# Design review: a minibinder for a GerMN domain

A tyrosine on one strand of the target lies against side chains from several strands of the starting binder. The target is a GerMN domain-containing protein from Verrucomicrobiota, and the binder has 71 residues.

Target sequence: MKTSLLCVLLGLFTLGMGGKPPVAIRFYVEGNRQDTETFSSPVHLENPPRDAFIEKIPVINERMIRAIYPFQAANGTWGCSFKLDEDGRISLDTFSGSRRGSSVVAMLSTQKHTRKVIDMVIDKQISDGVITIPYGLTELEISFLTKEFPVLGQSKNKKKKKETPSEEHPASPES

Starting binder: MIEIKVESAKKNGDAIQLDAKVNNKRYVMIKIENMLIIADDTIGQSDIDEEELRKKVLEKIEEYKEILDKQ

Predicted complex (target, then binder):
């Protein structure tokens, strides 16, 4: 292999690892009270209100998300469905089947801030690879998510409409 | 005895979204592409048979799709 090709590979690697994403979304399952503090962190849950512990390693992370679908919830906040890759689908199926009665906590991170969006009791096994935050996201947080992840049903057409005419073929349909 | 009481319906691109109540629980019900989302806006156990609920939700979405397409 030529030396120039190696430099390109190194440059591609650093570009792929460069900068943190502006938003990260992670899901954590409630831990066992008998676990040591090394493996779990304290959290206050709201549904129902109680103090609990969540496992420090998320069961779903943002790298497992292939696409999203944001929606407005009845309470005036936003929800979002997350379509997962195969690793995420398997993880969701596994913990939702084995941890019924425990809670899952969605955590959103932006730059230097992390907040709990919602906690939900696991009441059924989920095997279709879709995990949903039913409400609790702000419009601003949704805007960060839609910039980071493909949105089901609109990303391709939306991009063509927003780009300059020089990037569209003359035969491209307008919506 | 599943009865879906739709409180609002809208089209969002290719998606149909219903905000509805089933037995006094609020749900968001969305059909987009091949995906059906049925999400509670409260967290808790459901006594509703999921297969029956999904069937009824799809029927309701089809009903409101026809209404929305006429607008």
């Amino acid at each position: 292999m030529k030396t120039s090709l190696l430099c390109v590979l190194l440059g591609l690697f650093t570009l792929g690892m460069g900068g943190k994403p502006p938003v990260a979304i992670r899901f954590y399952v409630e831990g066992n009270r008998q676990d040591t503090e090394t493996f779990s962190s304290p959290v206050h849950l709201e549904n129902p209100p109680r103090d609990a512990f969540i496992e420090k390693i998320p069961v779903i992370n943002e790298r497992m998300i292939r696409a999203i679908y944001p929606f407005q919830a009845a309470n005036g906040t936003w929800g979002c469905s997350f379509k997962l890759d195969e690793d995420g689908r398997i993880s969701l199926d596994t913990f939702s089947g084995s941890r019924r009665g425990s809670s899952v906590v969605a955590m959103l991170s932006t730059q230097k801030h992390t907040r709990k969006v919602i906690d939900m009791v696991i009441d059924k096994q989920i095997s279709d690879g879709v995990i949903t935050i039913p409400y609790g996201l702000t419009e601003l947080e949704i805007s960060f998510l839609t910039k980071e992840f493909p949105v089901l049903g609109q990303s391709k057409n939306k991009k063509k409409k927003k780009e300059t005419p020089s990037e569209e073929h003359p035969a491209s349909p307008e919506s | 005895m599943i009865e879906i009481k739709v409180e609002s319906a809208k089209k969002n691109g290719d998606a149909i979204q219903l905000d509805a109540k089933v037995n006094n629980k609020r749900y968001v019900m969305i059909k987009i592409e091949n995906m059906l989302i049925i999400a509670d806006d409260t967290i808790g156990q459901s006594d509703i048979d999921e297969e029956e609920l999904r069937k009824k939700v799809l029927e309701k979405i089809e009903e409101y799709k026809e209404i929305l397409d006429k607008q």

Every structure and outcome here is computed, and none comes from an assay.

The tyrosine is target Tyr69, met by binder Ala15, Ile30, Ile32 and Ile37. Each step changes the binder and compares the result with the reference, the best design so far.

## 1. N12K and M35G

In terms of predicted binding, N12K with M35G is a large step backward. In the reference, Asn12 on strand 1 only grazes target Tyr69, while Met35 on strand 4 packs against target Val130 and Leu152. The variant has no reliable pose. Stripping the side chain from that hydrophobic patch is the likelier cause, though the lysine may contribute.

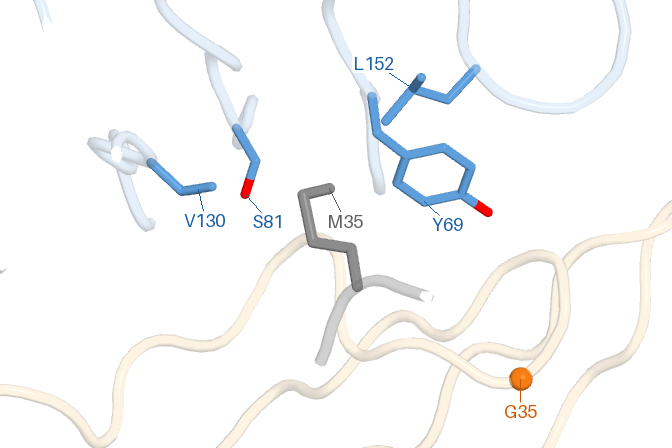
M35G, laid onto the earlier pose, near target Tyr69, Ser81, Val130 and Leu152, with the old side chain gray, the new one orange and target residues blue. Dashes in these pictures mark polar contacts in a single prediction; the text goes by what most predictions agree on, which may be fewer bonds.

## 2. A15L and D40E

For A15L with D40E, the computed verdict is much weaker binding. Ala15 on strand 2 rests its methyl group on target Tyr69, and Asp40 on strand 4 just brushes target Pro134. No dependable pose remains. Leucine may be too large for the space beside the ring, although the two changes are not separated.

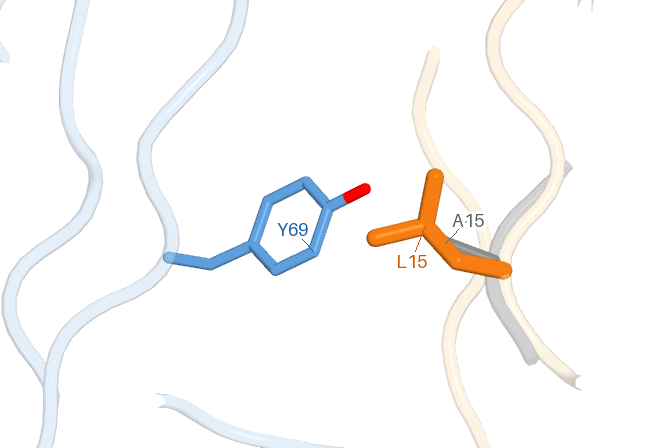
A15L, laid onto the earlier pose, beside target Tyr69.

## 3. K10G, N12Y and M35I

In this model, K10G, N12Y and M35I appear to leave binding no better or worse. On strand 1, Gly10 gives up a marginal touch on target Gln72, and Tyr12 only skims target Tyr69. Ile35 keeps methionine's contacts with target Val130 and Leu152 and adds Lys83, so another hydrophobic side chain seems to serve here. The starting design remains the reference.

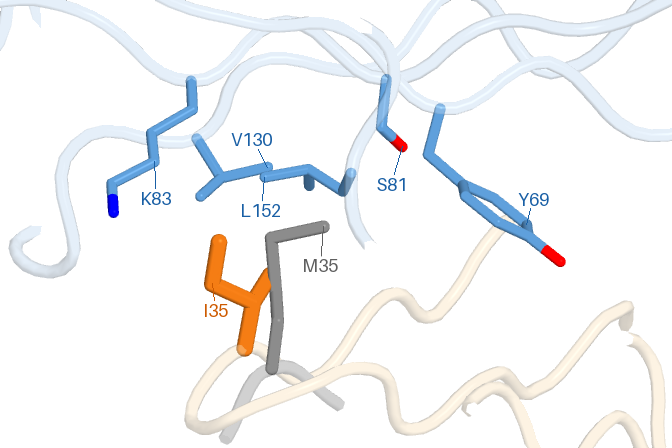
M35I with target Tyr69, Ser81, Lys83, Val130 and Leu152.

## 4. Q17N, Q45N and E50D

After Q17N, Q45N and E50D, predicted binding stays about level. On strand 2, residue 17 trades a hydrogen bond to the target's Gln72 backbone for bonding and packing with its Tyr69. Loop residue 45 moves from grazing target Asp123 to hydrogen bonding with Asp128, while the shorter Asp50 on the helix loses target Lys124. Binder Ile43 gains target Phe95, and binder Ile37 loses Tyr69. Gains and losses may cancel, and the changes are not kept.

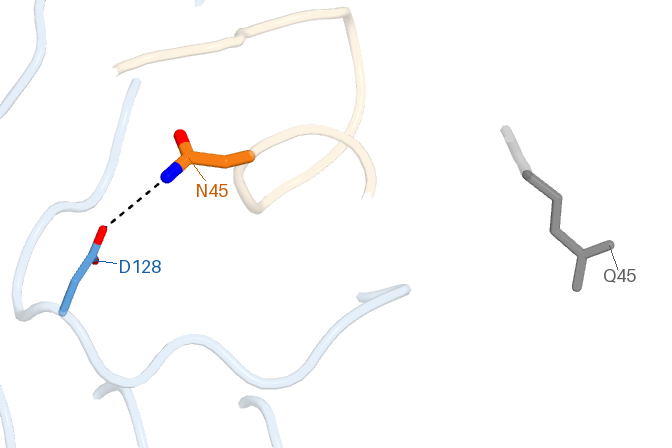
Q45N with target Asp128, the old binder laid onto the new pose.

## 5. A15R and I43V

Modelled binding under A15R and I43V is severely impaired, and the binder cannot be placed with confidence. Arginine puts a long, charged side chain where alanine meets target Tyr69. Valine shortens loop residue Ile43, which packs on target Asn47, Ile118 and Met120. Crowding at the first site or thinner packing at the second could be responsible.

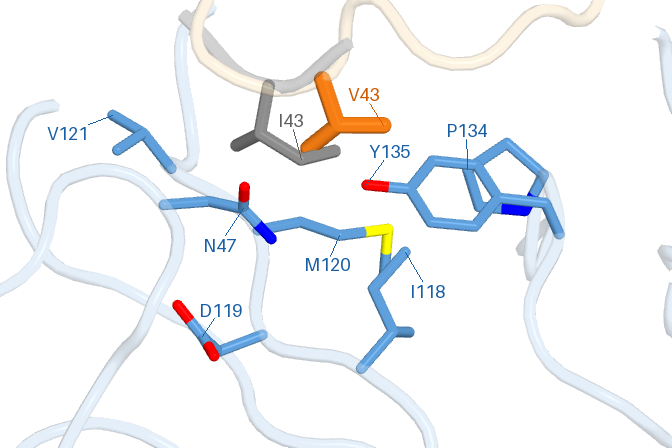
I43V with target Asn47, Ile118, Met120 and their neighbours.

## 6. A15Y and Q17Y

With A15Y and Q17Y applied, binding is expected to be greatly reduced. Two aromatic rings replace the methyl group on target Tyr69 and the amide that bonds to the target's Gln72 backbone, and no settled pose emerges. Each enlargement of Ala15 so far has fared badly, which suggests tight space, though each has a companion change.

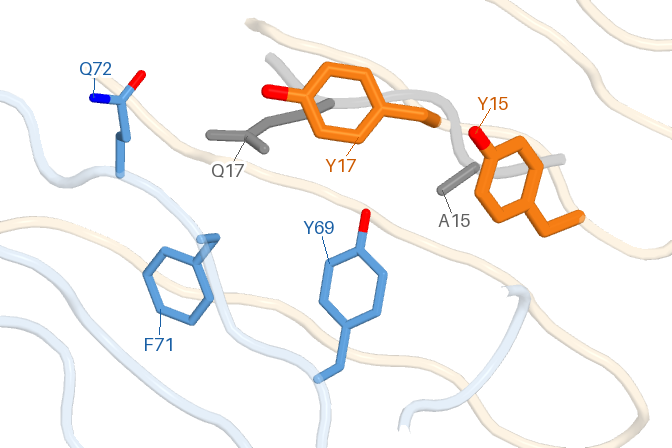
Q17Y and A15Y with target Tyr69, Phe71 and Gln72.

## 7. K10A and I32V

In terms of predicted binding, K10A with I32V is neither a gain nor a loss. Ala10 drops the faint contact with target Gln72. On strand 3, Val32 packs on target Tyr69 and Leu152 as isoleucine does, and binder Asp14 now reaches target Gly153. Valine keeps the β-branched shape that suits a strand, so the extra carbon looks dispensable. The reference stands.

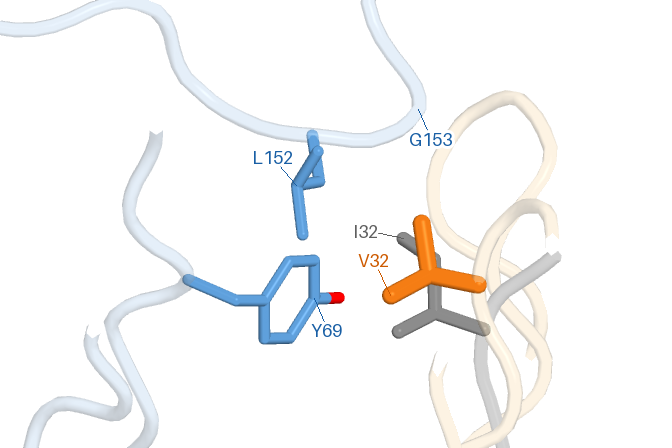
I32V with target Tyr69, Leu152 and Gly153.

## 8. D14S, R26K and I32G

For D14S, R26K and I32G, the model calls binding far weaker. In the reference, loop residue Asp14 has no steady target contact, and Arg26 on strand 3 only grazes target Ala74. Glycine at 32 removes the side chain bridging target Tyr69 and Leu152 and may loosen the strand, making it the main suspect for the lack of a reliable pose.

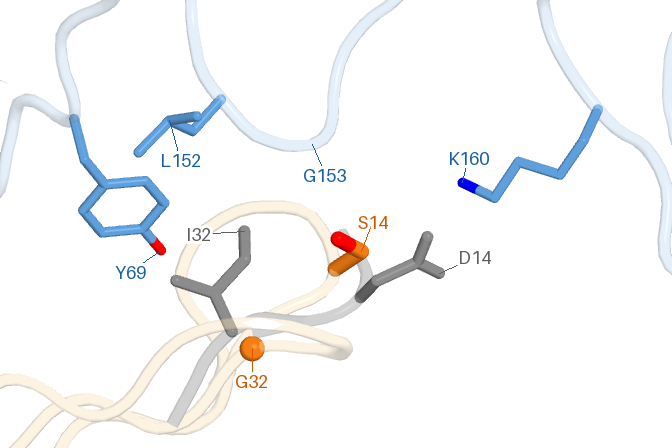
I32G and D14S with target Tyr69, Leu152, Gly153 and Lys160.

## 9. E33K and A39L

In this model, E33K and A39L appear to leave the binder much worse at binding, with no trustworthy pose. Loop residue Glu33 hydrogen bonds to the target's Gly153 backbone, an interaction that lysine's opposite charge could disrupt. Ala39 on strand 4 sits lightly against target Thr132 and Pro134, where leucine may not fit. Either change could explain the loss.

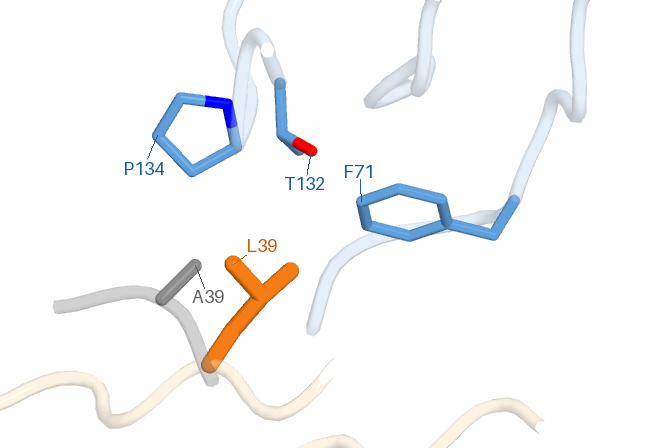
A39L with target Phe71, Thr132 and Pro134.

## 10. N12Y, I32L and I37S

After N12Y, I32L and I37S, predicted binding deteriorates sharply and the pose becomes uncertain. Tyr12 is tolerated in step 3, which points toward the other changes. Leucine moves the branch point of the side chain that meets target Tyr69 and Leu152. Serine leaves a small polar group on strand 4, where Ile37 covers target Tyr69 and Ser81.

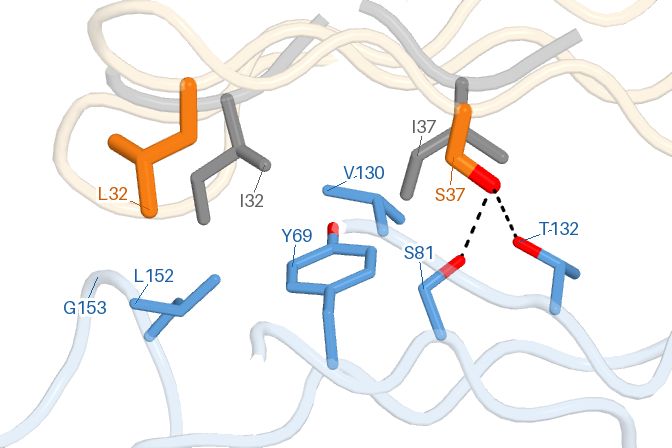
I37S and I32L with target Tyr69, Ser81, Val130, Thr132 and Leu152.

## 11. V28Q, I32F and D41E

Computed binding under V28Q, I32F and D41E is heavily impaired, and no convincing pose forms. Glutamine makes strand 3 polar where Val28 packs on target Phe71, and phenylalanine may overfill the space by target Tyr69 and Leu152. Loop residue Asp41 only brushes target Ala74, Pro134 and Tyr135, so the strand changes seem the likelier causes.

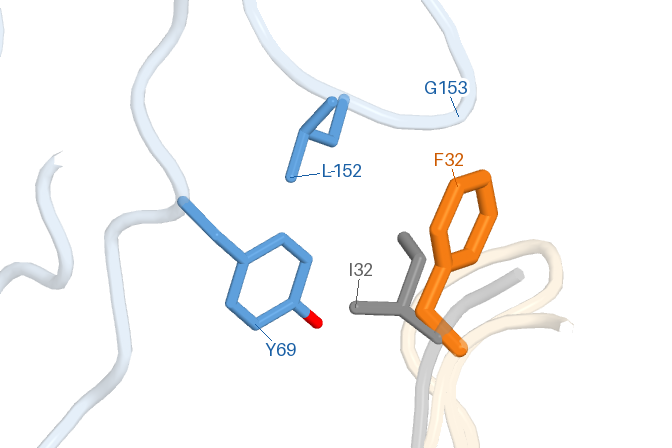
I32F, laid onto the earlier pose, with target Tyr69, Leu152 and Gly153.

## 12. N12Y, D14E and A15G

With N12Y, D14E and A15G applied, binding is predicted to be reduced. Tyr12 now packs on target Tyr69 and Phe71, makes a backbone hydrogen bond with Tyr69 and bonds to the Pro70 backbone. Glu14 reaches target Gly153, but Gly15 scarcely touches Tyr69. The added contacts do not explain the decline; losing alanine's methyl group or making its strand more flexible might.

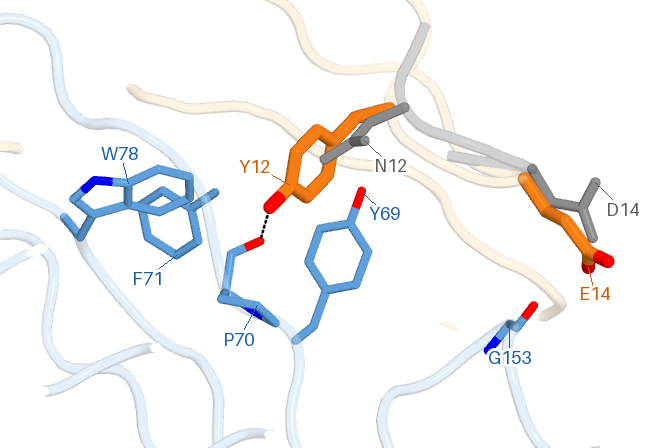
N12Y and D14E with target Tyr69, Pro70, Phe71, Trp78 and Gly153.

## 13. K5E, Q17R and I32V

In terms of predicted binding, K5E, Q17R and I32V together are an improvement, and this design becomes the reference. Residue 5 on strand 1 has no steady target contact before or after. Arg17 retains the hydrogen bond to the target's Gln72 backbone, and Val32 still packs on target Tyr69 and Leu152. The pose shifts, and binder Ile43 gains target Pro134. That may help, but the contacts do not show which change is responsible.

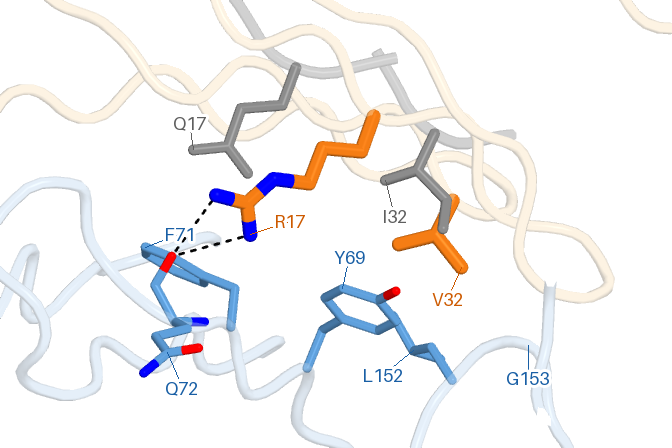
I32V and Q17R with target Tyr69, Phe71, Gln72, Leu152 and Gly153.

## 14. V28I and D41Q

For V28I with D41Q, the computed verdict is much stronger binding. Ile28 keeps target Phe71 and extends to Ala73. Where Asp41 only skims target Ala74 and Tyr135, Gln41 packs on Ala73 and Ala74 and hydrogen bonds to the backbones of Ala74 and Pro134. Glutamine is longer and can donate hydrogen bonds, which plausibly lets it link these two target loops. The changes share the credit, and both enter the reference.

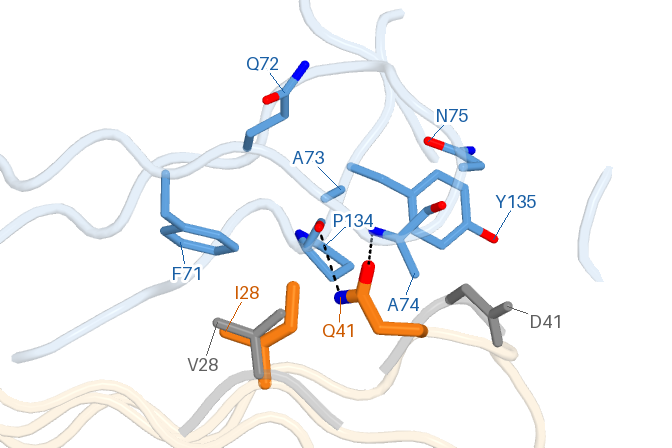
V28I and D41Q with target Phe71, Ala73, Ala74, Pro134 and Tyr135.

## 15. N24G and M35V

In this model, N24G and M35V appear to leave binding about the same. Loop residue 24 has no steady target contact in either form. Val35 holds target Lys83, Val130 and Leu152 but gives up methionine's contact with Ser81, and binder Ile37 loses target Phe71. The remaining hydrophobic packing seems sufficient, and the reference is unchanged.

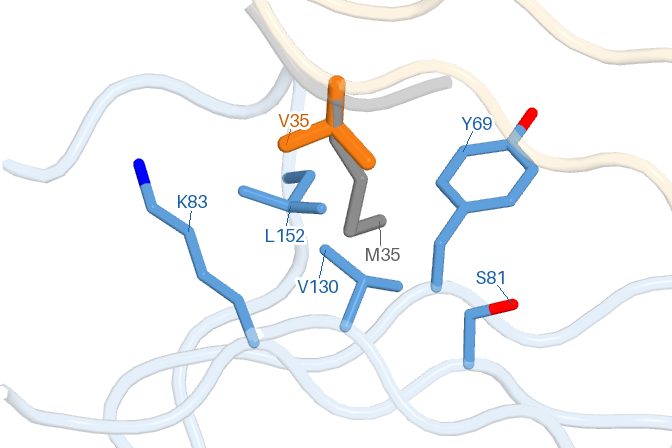
M35V with target Tyr69, Ser81, Lys83, Val130 and Leu152.

## 16. N12K and Q41T

After N12K and Q41T, predicted binding deteriorates. Lys12 loses a marginal touch on target Tyr69. Thr41 only grazes target Tyr135, giving up glutamine's packing on Ala73 and Ala74 and its bonds to the Ala74 and Pro134 backbones. Threonine is probably too short for that role, though the lysine may also cost something. Neither change is kept.

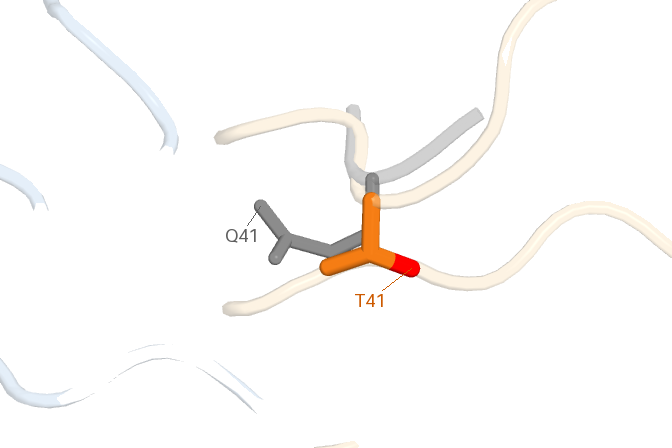
Q41T, with the old binder laid onto the new pose and no target residue close enough to draw.

## The resulting design

The best design comes from step 14 and carries K5E, Q17R, V28I, I32V and D41Q. Its interface is modelled with confidence, and its predicted binding is far better than the start's.

Final binder: MIEIEVESAKKNGDAIRLDAKVNNKRYIMIKVENMLIIADQTIGQSDIDEEELRKKVLEKIEEYKEILDKQ

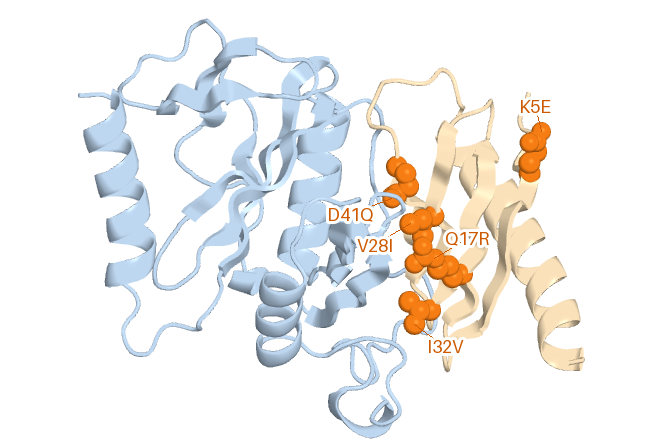
The final complex, with the target pale blue, the binder pale orange and the side chains that differ from the start as orange spheres.

## What this target wants

The predictions favor a closely fitted hydrophobic sheet over target Tyr69, Phe71 and Leu152. On the binder, that means alanine at 15, isoleucine at 28, 30 and 37, and valine or isoleucine at 32. Position 35, facing target Val130 and Leu152, accepts methionine, isoleucine or valine.

Around this core, they favor polar side chains that reach the target's backbone: Gln41 to Ala74 and Pro134, Arg17 to Gln72, and Glu33 to Gly153. The best model also has binder Ala39 against target Phe71 and Pro134, binder Ile43 against target Ile118 and Met120, and a salt bridge from binder Arg54 to target Asp128.

Since the changes come in groups, the cautions are inferences. On the binder, the predictions argue against bulk at 15 or 39, glycine at 15, 32 or 35, and leucine or phenylalanine at 32. They also disfavor polar residues at 28 or 37, lysine at 33, and shortening Gln41 or Ile43.